Engineer: The target is a bacterial protein containing a response regulatory domain, and its sequence may cover just that domain: MSKIKVMFSSRPKLLSDIIRNMIERQSDMIVVGEVIDPIELIFALRDTDVDVVIITPHKANGEPRICGQLLKENPKMRILILTGESESVHIYQSGSRPEKIERPTEQIIIDVIRNHN

Our starting design is a 67-residue minibinder: NGKETARERRRRETKNALAETIQEIEGARLLIQRWAGEGNKKRLKGAQKLSKKLKRERKAFLEELAQ

Computed backbone of the complex, before any changes:
Amino acid sequence: MSKIKVMFSSRPKLLSDIIRNMIERQSDMIVVGEVIDPIELIFALRDTDVDVVIITPHKANGEPRICGQLLKENPKMRILILTGESESVHIYQSGSRPEKIERPTEQIIIDVIRNHN
Amino acid sequence: NGKETARERRRRETKNALAETIQEIEGARLLIQRWAGEGNKKRLKGAQKLSKKLKRERKAFLEELAQ
Repeated sequence: MSKIKVMFSSRPKLLSDIIRNMIERQSDMIVVGEVIDPIELIFALRDTDVDVVIITPHKANGEPRICGQLLKENPKMRILILTGESESVHIYQSGSRPEKIERPTEQIIIDVIRNHN
Repeated sequence: NGKETARERRRRETKNALAETIQEIEGARLLIQRWAGEGNKKRLKGAQKLSKKLKRERKAFLEELAQ
């Protein structure tokens, strides 16, 4: 049984550590990489099989420009955007309308990564 | 955000896209610097191509905002 492969792009380092610890506490998940700048994901995802990408911090102005290219090249992948203050999570995936969940708890974020509902 | 016109919405969206593009160009510059130092020719070439595309997009946004 394979684990859910998670890669993330987070600033600052403290937030990056929080996300890593959250994922690593889950027996069905593994962190397969971390990049500092989201633009690096274009290249990293070509070399690494990834199920879910988490991007933080993010400016709260709609879908990031990079998401379209990432999903085009990785159509089975999901992208989770956590706003800079963790006030919402936005979920992007091929063939689906974007979803938004306000004030997600840690468990909600984990459930989204597991693709529960 | 009060009520805004369609023209004001488009201008705001262009300013946001410009700001994001500027950040993307800086990210690409850092990747170029890193991968040139590491000798990663495949990723270096890719980052250089992306940088050129982003700079063209930045120019287009700036021209739109200048009208």

Where does it sit?

Analyst: Its helices 1 and 2 face two target stretches: Asp37 to Asp47, mostly helical, and a loop from Asn61 that leads into a helix carrying Arg65 and Gln69. The structures are models, so every effect on binding is a prediction rather than a measurement.

Engineer: Each candidate puts one substitution into the incumbent, the best binder so far. What does L54Y do, in helix 2?

Analyst: It comes out ahead in the prediction and becomes the incumbent. Leu54 only grazes target Arg65, whereas tyrosine reaches target Ile39. Covering that hydrophobic side chain plausibly outweighs binder Leu50 losing it and binder Lys53 nearing the like-charged Arg65.

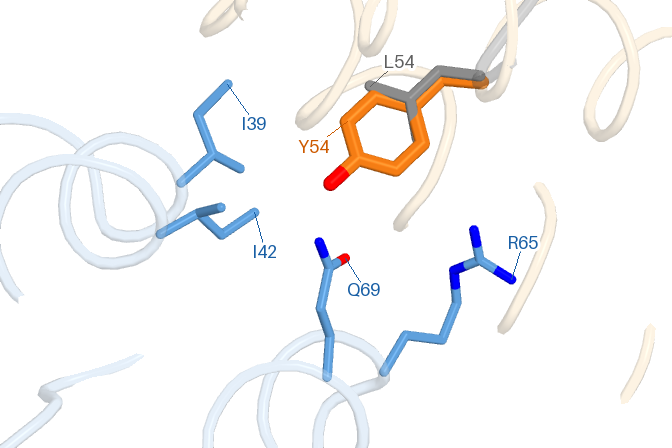
L54Y with target Ile39, Ile42, Arg65 and Gln69; the old side chain is gray, the new one orange and the target's residues blue. The close-ups each come from a single predicted structure, whose polar contacts are dashed; the discussion ignores those that don't recur across predictions.

Engineer: And T21V, in helix 1?

Analyst: This is computed to be favorable and is kept. In the incumbent, Thr21 hardly meets target Arg65; valine packs against it, perhaps suiting the nonpolar stem of arginine. Binder Trp35 also gains target Glu40, while binder Leu31 loses target Phe43.

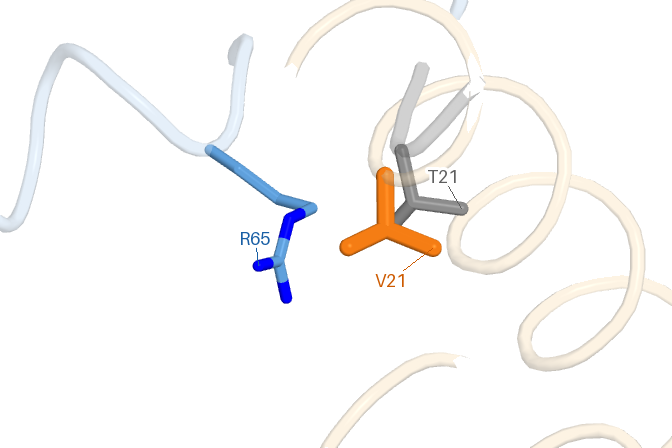
T21V beside target Arg65.

Engineer: What about G46D, in helix 2?

Analyst: It falls far behind in the prediction. Gly46 scarcely touches target Phe43, and aspartate presses against the ring. That probably puts a charge and extra bulk where neither fits.

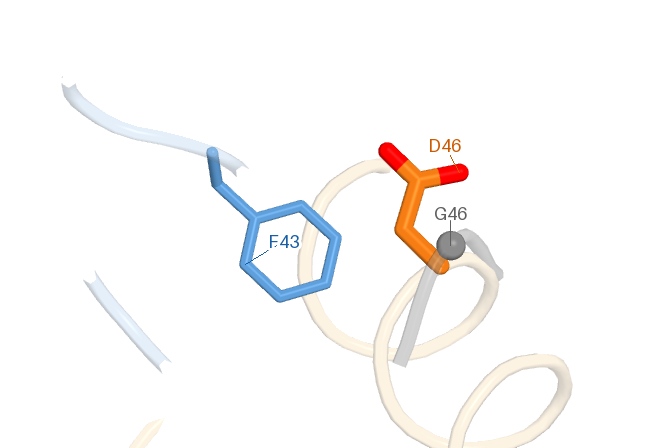
G46D beside target Phe43.

Engineer: How does E24M fare, in helix 1?

Analyst: It is computed to be strongly unfavorable. Glu24 packs on target Ile39 and Arg65 and forms a salt bridge with the arginine. Methionine keeps the packing and adds target Ile66, which apparently cannot replace the charge pair.

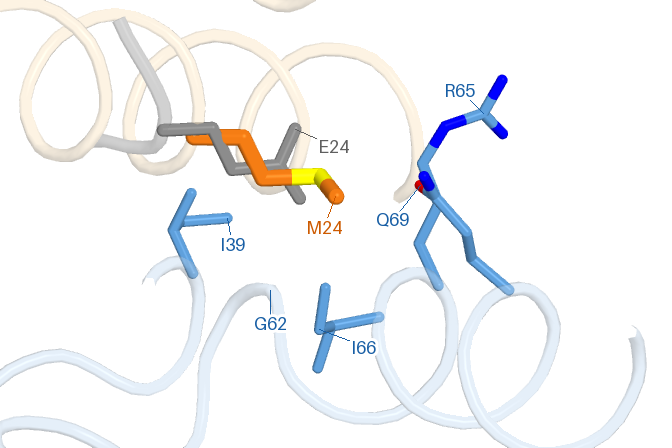
E24M with target Ile39, Arg65 and Ile66.

Engineer: And A17Q, earlier in that helix?

Analyst: The prediction is essentially level, so alanine stays. Glutamine turns a glancing contact with target Arg65 into packing, without evident benefit.

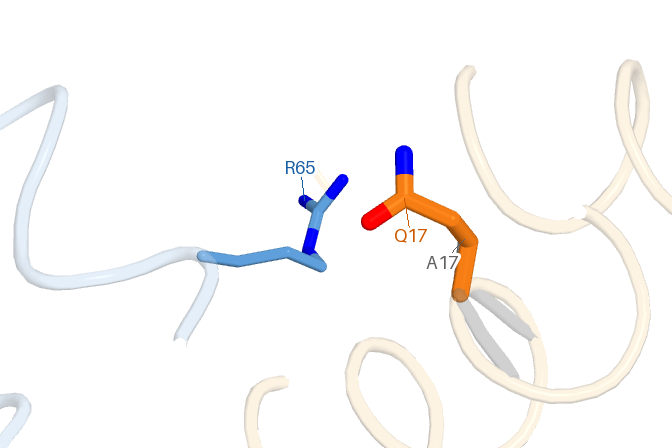
A17Q beside target Arg65.

Engineer: What happens with E24F?

Analyst: It comes out far behind in the prediction. The ring lies against target Ile39 and Ile66 but gives up both the salt bridge and the packing with Arg65. Nearby contacts reshuffle, and binder Val21 loses that arginine too.

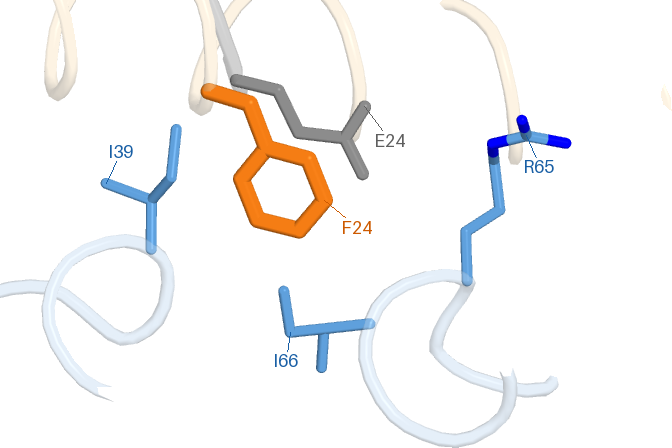
E24F with target Ile39, Arg65 and Ile66.

Engineer: What does R34H do, in helix 1?

Analyst: The computed effect is very unfavorable. Arg34 forms a salt bridge with target Glu40. With the shorter, mostly neutral histidine, the binder adopts a different pose, where His34 hydrogen-bonds to target Glu106. The original pair may help set the orientation.

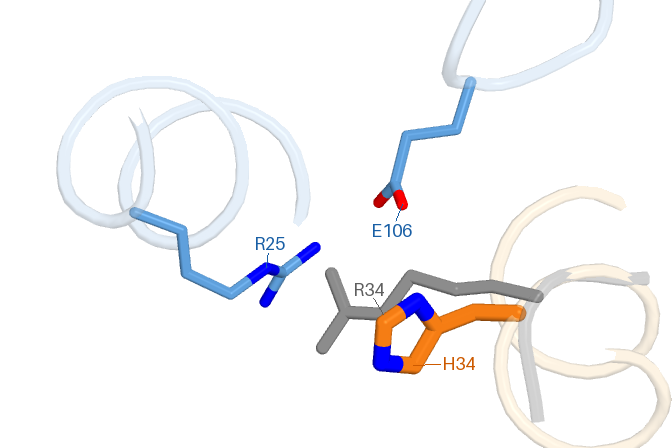
R34H with target Arg25 and Glu106, the old binder laid onto the new pose.

Engineer: And L31S, on the same helix?

Analyst: It lands far behind in the prediction. Leu31 rests on target Ile39 and Glu40; with serine, the binder has no reliable placement. A small polar group presumably cannot supply that nonpolar cover.

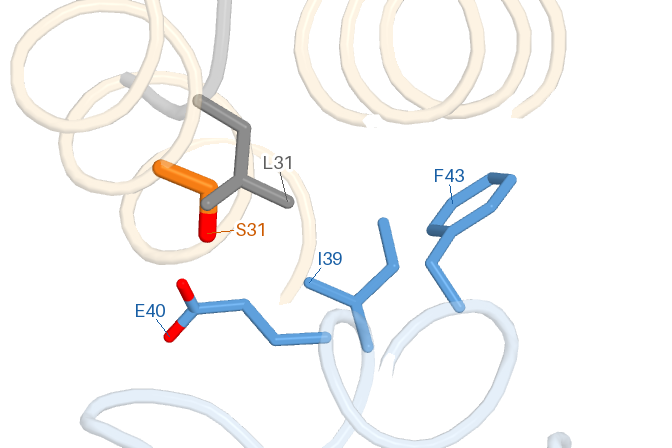
L31S with target Ile39, Glu40 and Phe43.

Engineer: How about E24A?

Analyst: It is computed to be highly unfavorable. Alanine still touches target Ile39 but loses Arg65, as does binder Val21. Methionine, phenylalanine and alanine differ in size yet all lack the salt bridge, which points to glutamate's charge.

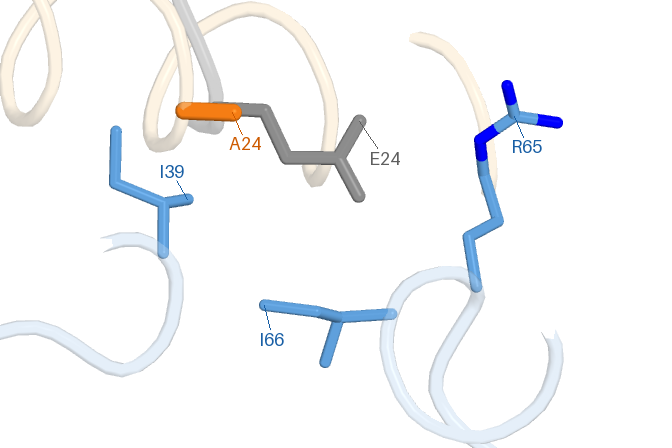
E24A with target Ile39, Arg65 and Ile66.

Engineer: What about R43E, in helix 2?

Analyst: The prediction puts it far behind. Binder Arg43 lies against target Phe43 and pairs with target Asp47. Glutamate leaves the pose uncertain, likely because attraction to that aspartate becomes repulsion.

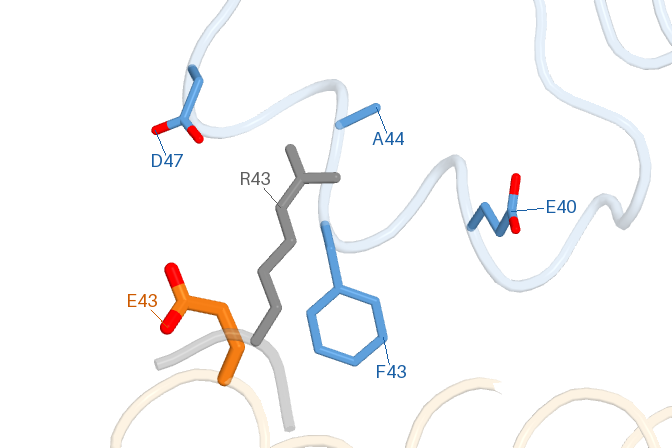
R43E with target Glu40, Phe43 and Asp47.

Engineer: And L50I, further along?

Analyst: It is computed to be sharply unfavorable. Both side chains pack on target Ile42 and Phe43, so the contacts don't explain it. Isoleucine branches nearer the backbone, which may suit the helix or the local fit less well.

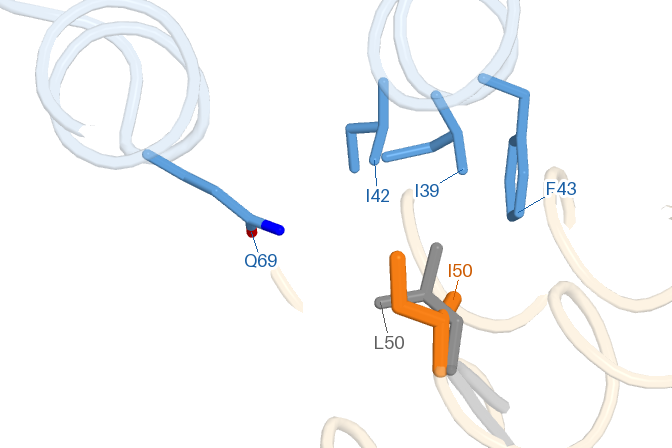
L50I with target Ile42 and Phe43.

Engineer: What does E20Q do, in helix 1?

Analyst: It comes out ahead in the prediction, giving a new incumbent. Glu20 packs on target Arg65 and hydrogen-bonds to its backbone. Glutamine keeps both, packs on target Asn61, and bonds to the backbone of Asn61 and Glu63. Its amide can donate hydrogen bonds as well as accept them, which probably suits this loop. Binder Asn16 also gains target Gly62, and binder Glu24 bonds to target Gln69.

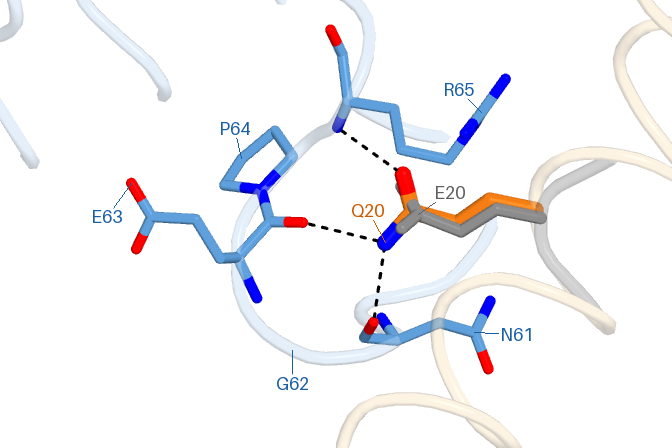
E20Q with the target stretch from Asn61 to Arg65.

Engineer: And Q20L at that position?

Analyst: That is computed to be heavily unfavorable. Leucine still packs on target Arg65, but its side chain cannot hydrogen-bond, and the backbone bonds vanish. Binder Asn16 leaves the loop and binder Glu24 loses target Gln69, suggesting that glutamine secures this region.

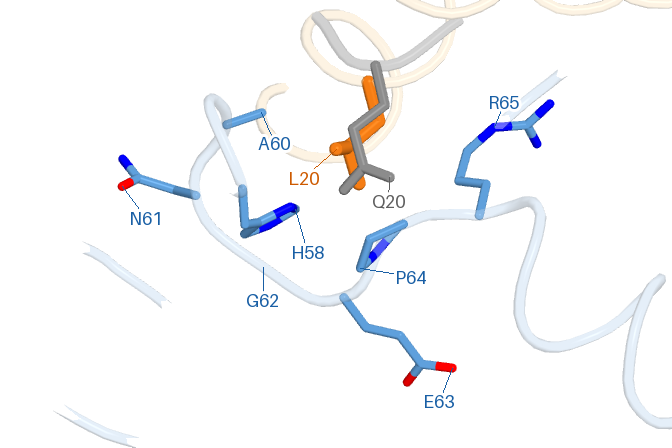
Q20L with target Asn61, Gly62, Glu63 and Arg65.

Engineer: How does N16D fare, a turn away?

Analyst: It is computed to be about neutral, and asparagine stays. Either residue packs on target Asn61 and Gly62, though binder Gln20 loses its packing on Asn61. The added charge seems tolerated.

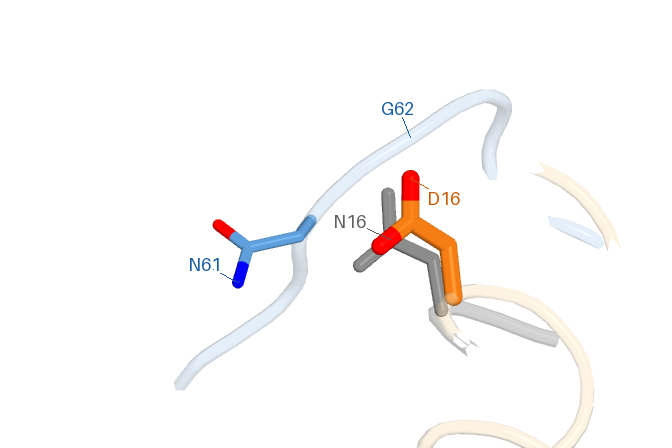
N16D with target Asn61 and Gly62.

Engineer: What about L31R?

Analyst: It trails far behind in the prediction. Leucine's packing on target Ile39 and Glu40 gives way to an unresolved pose, even though arginine could in principle pair with an acid. Together with serine, this suggests the position needs a hydrophobic side chain.

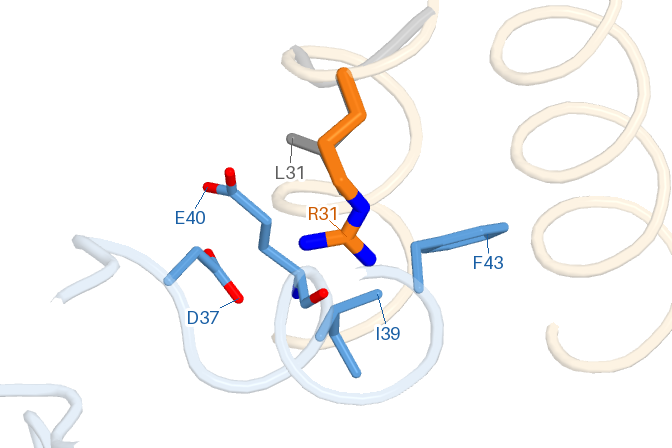
L31R with target Asp37, Ile39, Glu40 and Phe43, the variant laid onto the earlier design's pose.

Engineer: And W35N, in helix 1?

Analyst: The computed result is strongly unfavorable. Trp35 covers target Glu40 and Phe43, while asparagine makes no lasting contact, probably lacking the reach and broad surface. Binder Leu31 also shifts from target Ile39 to Phe43.

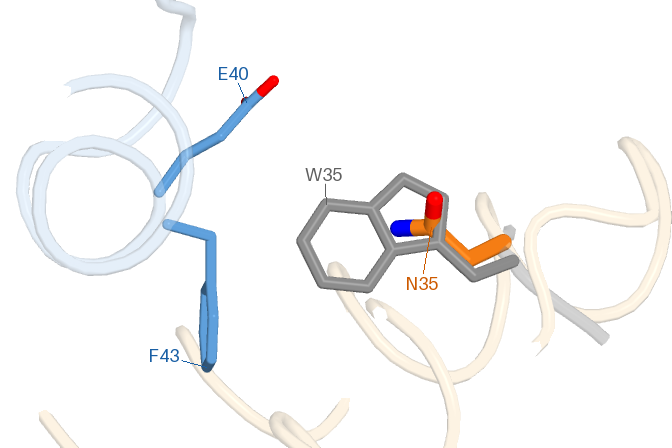
W35N with target Glu40 and Phe43.

Engineer: What does L50V do?

Analyst: It comes out far behind in the prediction. Leucine packs on target Ile42 and Phe43, but valine yields no dependable pose. It is shorter and shares isoleucine's early branch, so leucine's shape may matter beyond its hydrophobicity.

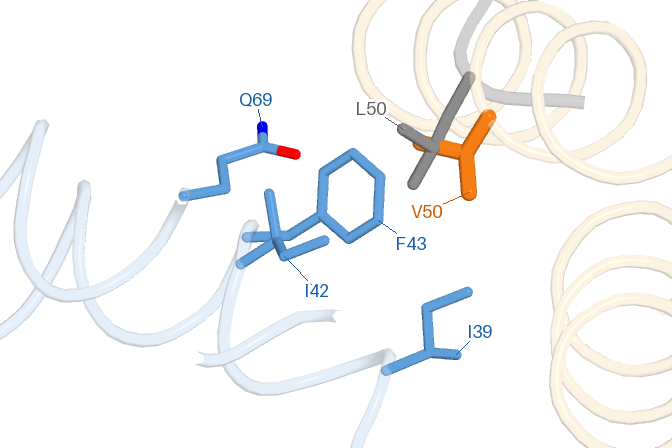
L50V with target Ile42 and Phe43.

Engineer: Which design is best overall?

Analyst: The one carrying E20Q/T21V/L54Y, which comes out far ahead of the start in the prediction and has a confidently modeled interface: NGKETARERRRRETKNALAQVIQEIEGARLLIQRWAGEGNKKRLKGAQKLSKKYKRERKAFLEELAQ

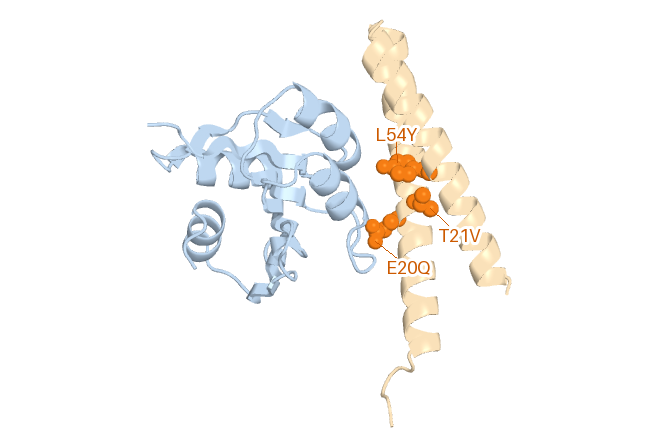
The final complex, with the target pale blue, the binder pale orange and the side chains that differ from the start as orange spheres.

Engineer: So what does this target want from a binder?

Analyst: The predictions favor nonpolar cover over target Ile39, Ile42 and Phe43. The binder supplies it with leucines at 31 and 50, a broad ring at 35, and tyrosine at 54, which also hydrogen-bonds to target Gln69 in the final model. Glycine at 46 appears to leave room for Phe43.

Around that patch, they favor complementary charges: binder Arg34 for target Glu40, binder Arg43 for target Asp47, and binder Glu24 for target Arg65. That arginine also takes packing from binder Val21 and a salt bridge from binder Glu57, a position left untested. At 20, they favor an amide that can bond to the target's backbone, while 16 and 17 tolerate the changes tried.

They argue against trading those salt bridges or hydrogen bonds for nonpolar contact, putting polar residues at 31 or 35, adding an acid at 43 or 46, and replacing Leu50 with a side chain that branches next to the backbone.